# A minibinder against a Streptomyces transcriptional regulator

Target, a transcriptional regulator from an unclassified Streptomyces (possibly a single domain): MQRLLDAWSPRPGYIRDRHWNFTDINEAARIVFGYGDSDHNCMVSFFTNVRYRVLQRHWADTAPDVIAGFRADAARYPEDPGFDRIAEELAQSSPEFAGLWDRHDVAEHTSAVKAVYHPEAGTLVFDATLLPLPELPGHHLILHNPRPSTDTQERLEQLMGTHSLVVSHPG

Starting design, a 78-residue minibinder: SRLEEMREALREWAESPDEEGMAAVLALAFQGFPEAEALRLYQAARRGDPEAREVLKEGVARELGEDMVEILEEAVRR

The predicted pose of the binder on its target:
Amino acid sequence: MQRLLDAWSPRPGYIRDRHWNFTDINEAARIVFGYGDSDHNCMVSFFTNVRYRVLQRHWADTAPDVIAGFRADAARYPEDPGFDRIAEELAQSSPEFAGLWDRHDVAEHTSAVKAVYHPEAGTLVFDATLLPLPELPGHHLILHNPRPSTDTQERLEQLMGTHSLVVSHPG
Amino acid sequence: SRLEEMREALREWAESPDEEGMAAVLALAFQGFPEAEALRLYQAARRGDPEAREVLKEGVARELGEDMVEILEEAVRR
């Protein structure tokens, strides 16, 4: 799985399990989205990673869709207490999540547009594709493709090249 | 409260604005936001980048309150 994600570079990608815990994250996703060692769950990070929240374009408009997607996944496993546990814990630390969670919206998503502002590269716009992994039930591969009508590909390549050169030759 | 401390820090900064002070205030207010990236965001907003200005405005409104946005916008325009 990590090998597949590394081949997707410089484009961001990650894998999440049925509860949206990250199982694999590529370097581009770490640099572009700001995921670090404290980011363990995709939904929790969406609400509690303040860097991500500030830099995600249209975060407030997107937040209901994130929750609706989590509810859709939870509905596939009605006997699994892990979904409610995650939601209850997040509601204690995020009033925005608690308010939206009470709405009980449900929606399935196979693709989305994601726009993030990166302080070094400007706005990067991706078409995100969510692919189930049949051999790992509940797992999804989330792949981000630079939107063709934007200069995202060029900006992303420059950003990723700068971070590689800052390490000063591989090693 | 932590929120009130951060709001007061922004007000105090606005009395004598400087880039390093703003980066420090933003890094603290946006808990976990890297100070170097906060500096770059502020510098872009100062140079008139409309996306940087909108990102900064939305972040301040969400994390500190909408009333703090006017203080920020005045400082950015200087």
């Amino acid at each position: 799985m990590q090998r597949l994600l590394d081949a997707w570079s410089p484009r961001p990608g990650y894998i999440r399990d049925r509860h949206w815990n990250f199982t694999d994250i590529n370097e581009a996703a770490r640099i572009v989205f700001g995921y670090g060692d404290s980011d363990h769950n995709c939904m929790v990070s969406f609400f509690t990673n303040v860097r991500y929240r500030v830099l995600q374009r249209h975060w407030a408009d997107t937040a209901p869709d994130v929750i609706a997607g989590f509810r859709a996944d939870a509905a596939r496993y009605p006997e699994d207490p892990g979904f409610d546990r995650i939601a209850e814990e997040l509601a204690q630390s995020s009033p925005e999540f608690a308010g939206l969670w009470d709405r009980h919206d449900v929606a399935e998503h196979t693709s989305a547009v994601k726009a993030v502002y990166h302080p070094e590269a400007g706005t990067l716009v991706f078409d995100a594709t969510l692919l189930p992994l049949p051999e790992l039930p509940g797992h999804h591969l989330i792949l981000h493709n630079p939107r063709p009508s934007t200069d995202t590909q060029e900006r992303l390549e420059q950003l990723m090249g700068t971070h590689s050169l800052v390490v000063s030759h591989p090693g | 409260s932590r929120l009130e401390e951060m709001r007061e820090a922004l007000r105090e900064w606005a009395e004598s604005p400087d880039e390093e002070g703003m980066a420090a205030v933003l890094a603290l207010a946006f808990q976990g936001f890297p100070e170097a990236e906060a500096l770059r965001l502020y510098q872009a907003a100062r140079r008139g980048d409309p996306e940087a200005r909108e990102v900064l405005k939305e972040g301040v409104a969400r994390e500190l309150g909408e009333d703090m946005v006017e203080i920020l916008e005045e400082a950015v325009r200087r």

The target's site combines a helical stretch carrying Val50, Arg51, Arg53, Val54 and Leu55, a loop with Arg57, and a strand-and-loop region with Tyr117, Pro119, Glu120 and Thr123. Nothing here is measured in a lab: structures are modelled, and each effect is judged from the computed interface. Each step applies swaps to the best design so far and is compared with it.

## Around the target's Tyr117

Step 1 combines L41H and E51L. The binder's Leu41 and Glu51 both rest against the target's Tyr117, and Glu51 hydrogen-bonds to Thr123. The variant is predicted to bind far more weakly and is dropped. It has no reliable pose, but leucine cannot make that hydrogen bond, and histidine may suit the aromatic ring less well.

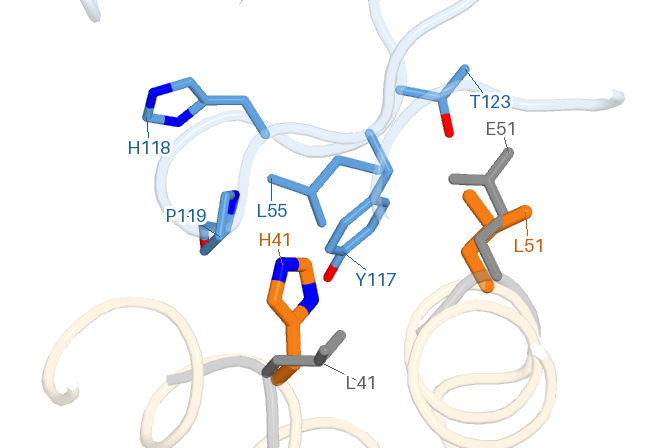
L41H and E51L laid onto the earlier pose near the target's Tyr117 and Thr123, with old side chains gray, new ones orange and target residues blue. The close-ups each come from a single predicted structure, whose polar contacts are dashed; the text counts only contacts that most of the models share.

Step 2 pairs E51L with E54G, replacing the binder's link to Thr123 and a glutamate that grazes the target's Arg57. This is expected to hurt badly and is not kept. Again the binder cannot be placed with confidence. The shared E51L is a suspect, though glycine could also loosen helix 4.

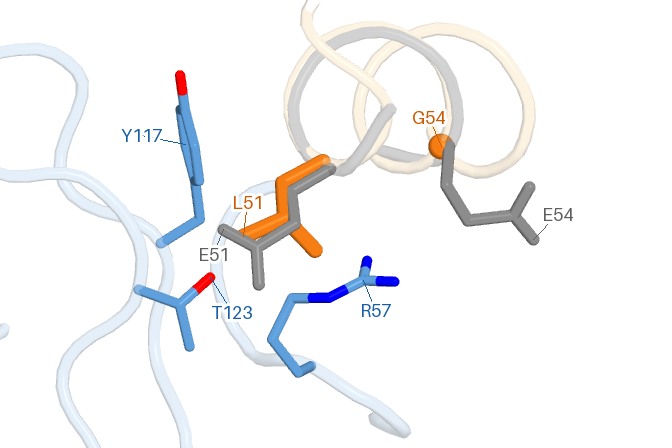
E51L and E54G laid onto the earlier pose, with the target's Arg57, Tyr117 and Thr123.

## The target's helical patch and its arginines

Step 3 makes F30K and Q31P. The binder's Phe30 covers the target's Val50 and Val54, while Gln31 only brushes Val50. Much weaker binding is predicted, so both swaps are discarded. No dependable pose emerges; lysine probably makes a poor cover for valines, and proline may distort the loop.

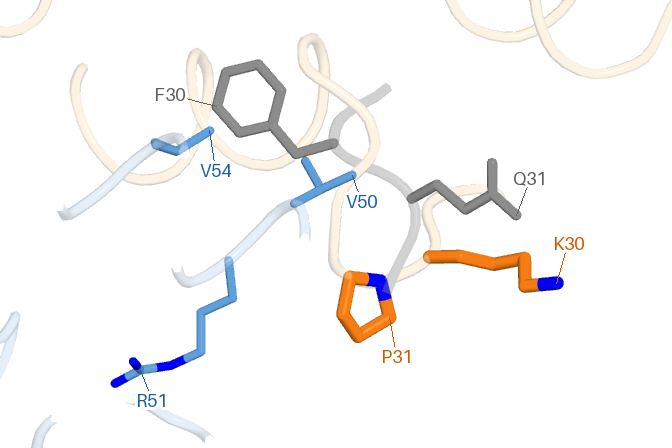
F30K and Q31P laid onto the earlier pose, with the target's Val50, Arg51 and Val54.

Step 4 brings F33K, R62S and E63D. The binder's Phe33 lies against the target's Arg51, Val54 and Leu55. Arg62 hydrogen-bonds to the backbone of the target's Arg53, and Glu63 forms a salt bridge with that arginine and touches Val50. The set is expected to hurt greatly and is set aside. The pose is uncertain, but a positive charge on a greasy patch beside an arginine is a plausible cause.

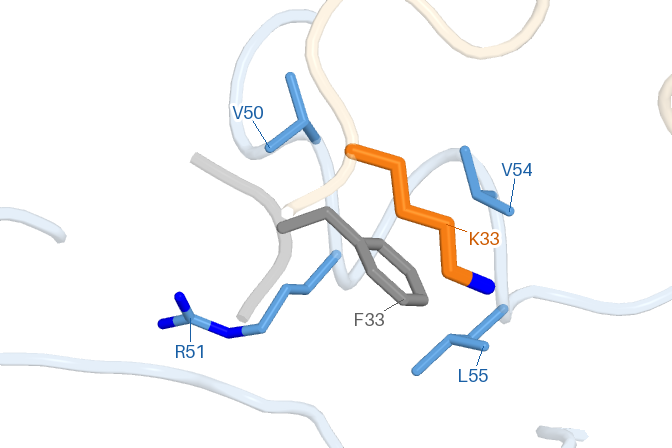
F33K with the target's Val50, Arg51, Val54 and Leu55.

Step 5 tries V55E and E58D. The binder's Val55 nestles among the target's Val54, Arg57 and Tyr117, and Glu58 pairs with Arg57. This variant is predicted to bind much more weakly and goes no further. With no trustworthy pose, a buried charge and a shortened reach to Arg57 remain only candidate explanations.

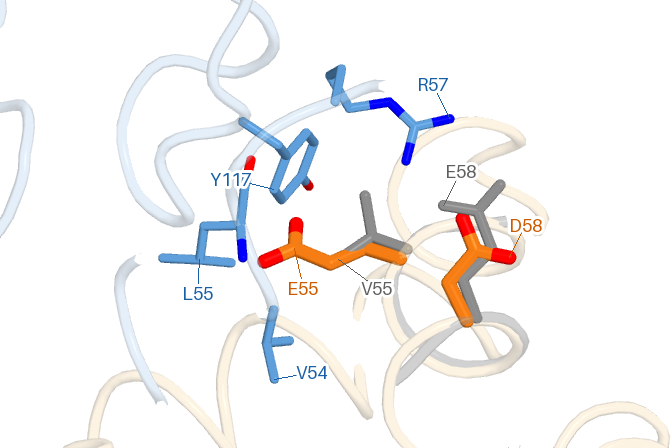
V55E and E58D laid onto the earlier pose, with the target's Val54, Leu55, Arg57 and Tyr117.

Step 6 joins Q31R, E54N and G59P, at binder positions that lightly touch the target's Val50, Arg57 and Val54, respectively. The swaps are expected to hurt, and the starting design remains the best design so far. The new Arg31 forms a salt bridge with the target's Glu96 but sits near its Arg53. Pro59 meets Val54, yet may strain helix 4; that or charge repulsion could outweigh the added contacts.

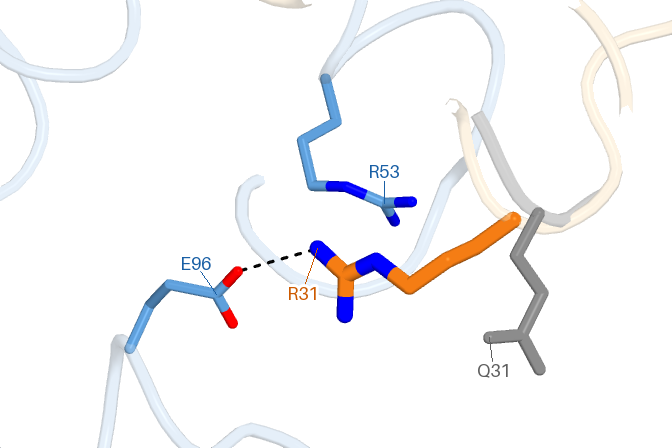
Q31R with the target's Arg53 and Glu96, the old binder laid onto the new pose.

## The rim of the site

Step 7 shortens two acids with E37D and E51D. The binder's Glu37 pairs with the target's Arg51 and touches Pro119, close to the like-charged Glu120; Glu51 contacts Tyr117 and Thr123. The result is predicted to bind more tightly and becomes the best design so far. Both aspartates keep the favorable contacts, and Asp37 avoids Glu120, which may relieve repulsion. The binder's Asp49 also gains a hydrogen bond to Tyr117, and Phe33 reaches Val50.

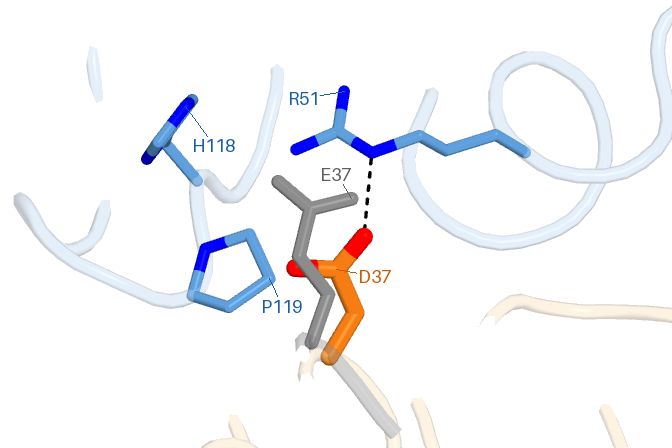
E37D with the target's Arg51, His118 and Pro119.

Step 8 makes Q31G, R53L and M68Q. The binder's Gln31 skims the target's Val50, while its Arg53 and Met68 have no lasting contact with the target. Together they are expected to help, and all are carried forward. Contacts are essentially unchanged and do not explain the gain.

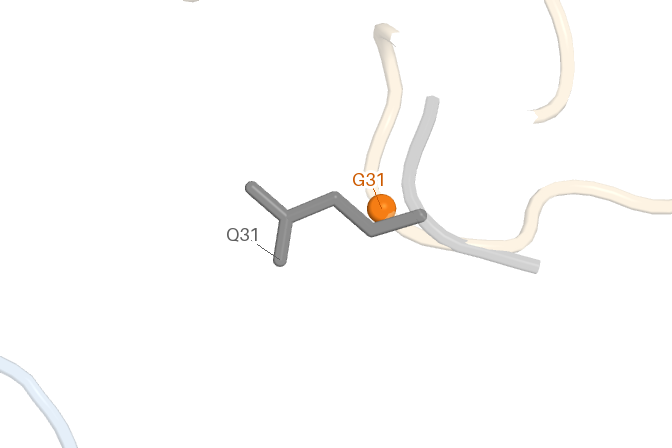
Q31G, with no target residue near enough to draw.

Step 9 introduces A44N and G59N. The binder's Ala44 just reaches the target's Tyr117, and Gly59 now has no consistent partner. Tighter binding is predicted, and this becomes the best design so far. Asn44 hydrogen-bonds to Tyr117 and the backbone of Pro119, while Asn59 leans on Val54 and bonds to its backbone. The amides probably satisfy exposed polar groups, though their separate shares are unknown.

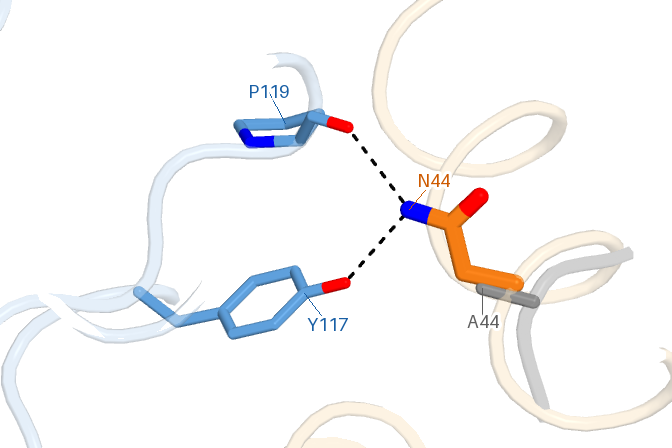
A44N with the target's Tyr117 and Pro119.

Step 10 tests E54Q and E63D, where the binder grazes the target's Arg57 and pairs with its Arg53, respectively. Predicted binding is about the same, and neither is adopted. Both contacts survive, although Asp63 lies near the target's acidic Glu96. This tolerance suggests E63D was not the main problem in step 4.

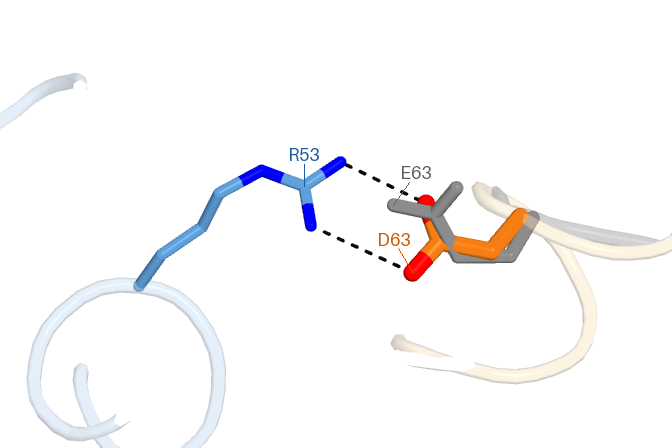
E63D with the target's Arg53.

## Across the center of the interface

Step 11 combines D37Y, L41F and D51T. The binder's Asp37 contacts the target's Arg51 and Pro119, and Leu41 touches Tyr117. Asp51 contacts Tyr117 and Thr123 and by now also pairs with Arg57. The combination is expected to hurt severely and is dropped. Both new rings reach Leu55 and Pro119, but Tyr37 loses Arg51, and Thr51 keeps only Tyr117. Extra packing apparently cannot replace the lost salt bridges and hydrogen bond.

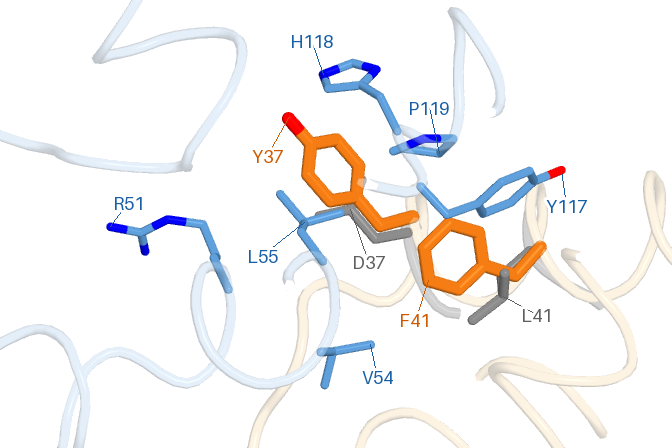
L41F and D37Y with the target's Arg51, Val54, Leu55, Tyr117 and Pro119.

Step 12 makes F30L, F33Y and R62D. The binder's Phe30 touches the target's Val54, Phe33 spans Val50, Arg51, Val54 and Leu55, and Arg62 lies along Arg53 and Trp59. The variant is predicted to bind far more weakly and is discarded. Leu30 still meets Val54, but Tyr33 loses Leu55, and Asp62 makes no stable contact. The lost packing may matter more than removing the like charge beside the target's Arg53.

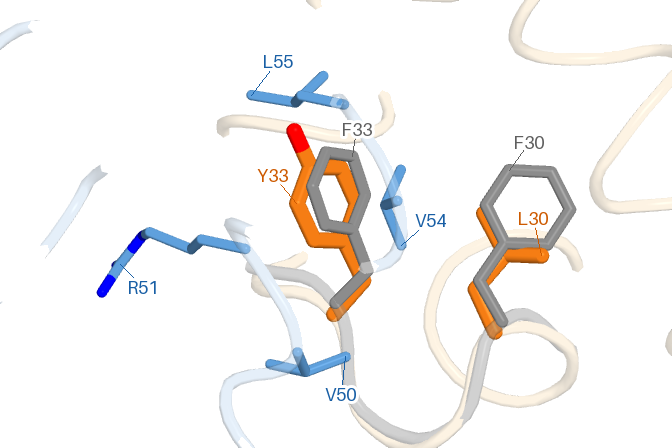
F33Y and F30L with the target's Val50, Arg51, Val54 and Leu55.

Step 13 brings P17G, V25A and D51E. The binder's Pro17 and Val25 make no regular target contact, while Asp51 engages Arg57, Tyr117 and Thr123. Little change in binding is expected, and the best design so far stands. Glu51 keeps Tyr117 and Thr123 and trades Arg57 for the target's Arg155, so either acid seems to serve.

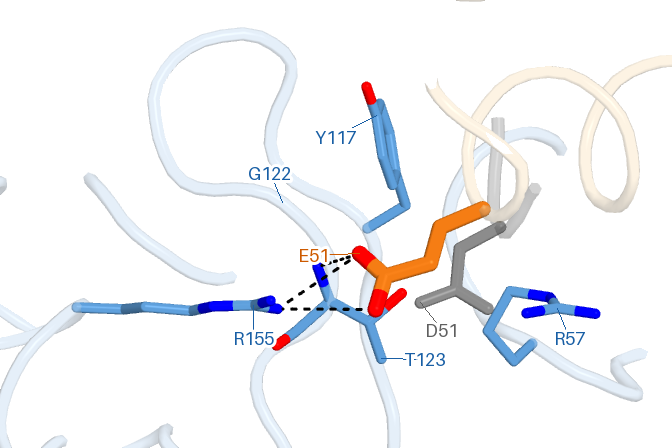
D51E with the target's Arg57, Tyr117, Thr123 and Arg155.

Step 14 applies D49Y, D51S and E58D. The binder's Asp49 hydrogen-bonds to the target's Tyr117, Asp51 holds Arg57, Tyr117 and Thr123, and Glu58 engages Arg57 and His58. These swaps are expected to hurt heavily and are not kept. The model finds no convincing pose, perhaps because the acids around Tyr117 and Arg57 are removed or shortened together.

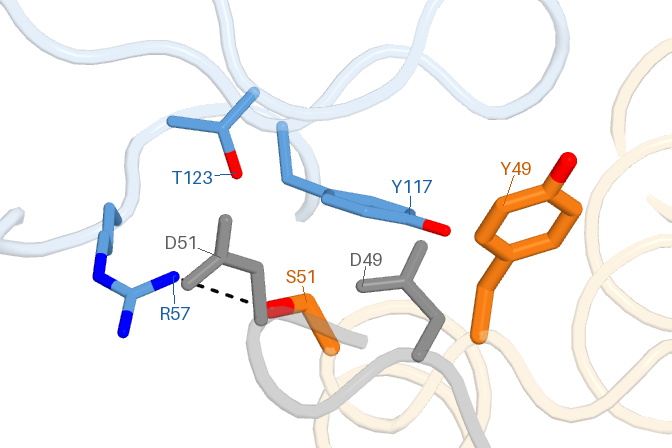
D51S and D49Y with the target's Arg57, Tyr117 and Thr123.

Step 15 pairs P34R with N59G. The binder's Pro34 brushes the target's Arg51, and Asn59 holds Val54 through packing and a backbone hydrogen bond. Weaker binding is predicted, so the pair is dropped. Neither new residue keeps a steady contact. This fits a useful role for Asn59, though P34R may share the cost.

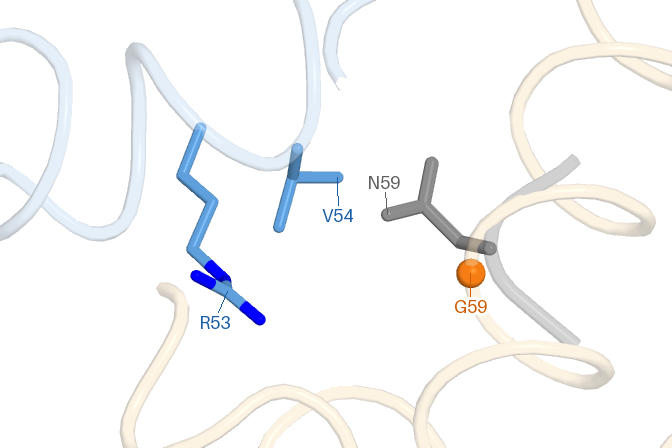
N59G with the target's Arg53 and Val54.

## What this target wants

The best design overall comes from step 9. It carries Q31G, E37D, A44N, E51D, R53L, G59N and M68Q, and is predicted to bind far more tightly than the start, with a confidently modelled interface.

Final design: SRLEEMREALREWAESPDEEGMAAVLALAFGGFPEADALRLYQNARRGDPDALEVLKENVARELGEDQVEILEEAVRR

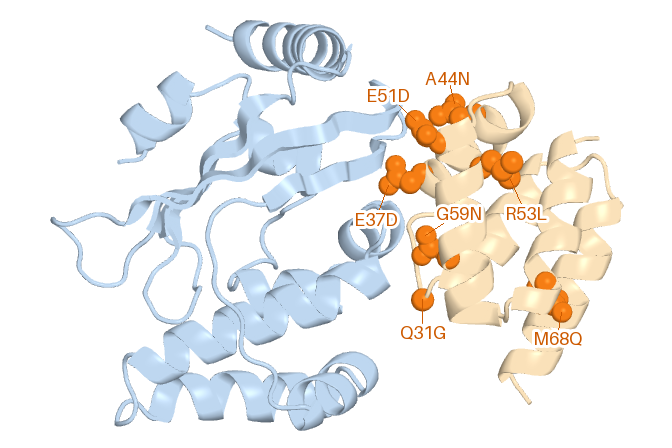
The whole final complex, with the target pale blue, the binder pale orange and side chains that differ from the start as orange spheres.

Because swaps came in groups, each position's role is inferred. The predictions favor a nonpolar center: the binder's Phe30 and Phe33 over the patch around the target's Val54, with Leu41, Ala52 and Val55 against Tyr117.

Around it, they favor acids facing the target's arginines: Asp37 for Arg51, Glu58 for Arg57, either acid at 63 for Arg53, and either at 51, which also bonds to Thr123. The binder's Asn44, Asp49 and Asn59 add hydrogen bonds to Tyr117 and exposed backbone, and Arg62 supplies a long side chain against Trp59.

The predictions argue against charges at binder positions 30, 33 and 55, an uncharged residue at 51, proline at 59, and trading salt bridges for aromatic bulk.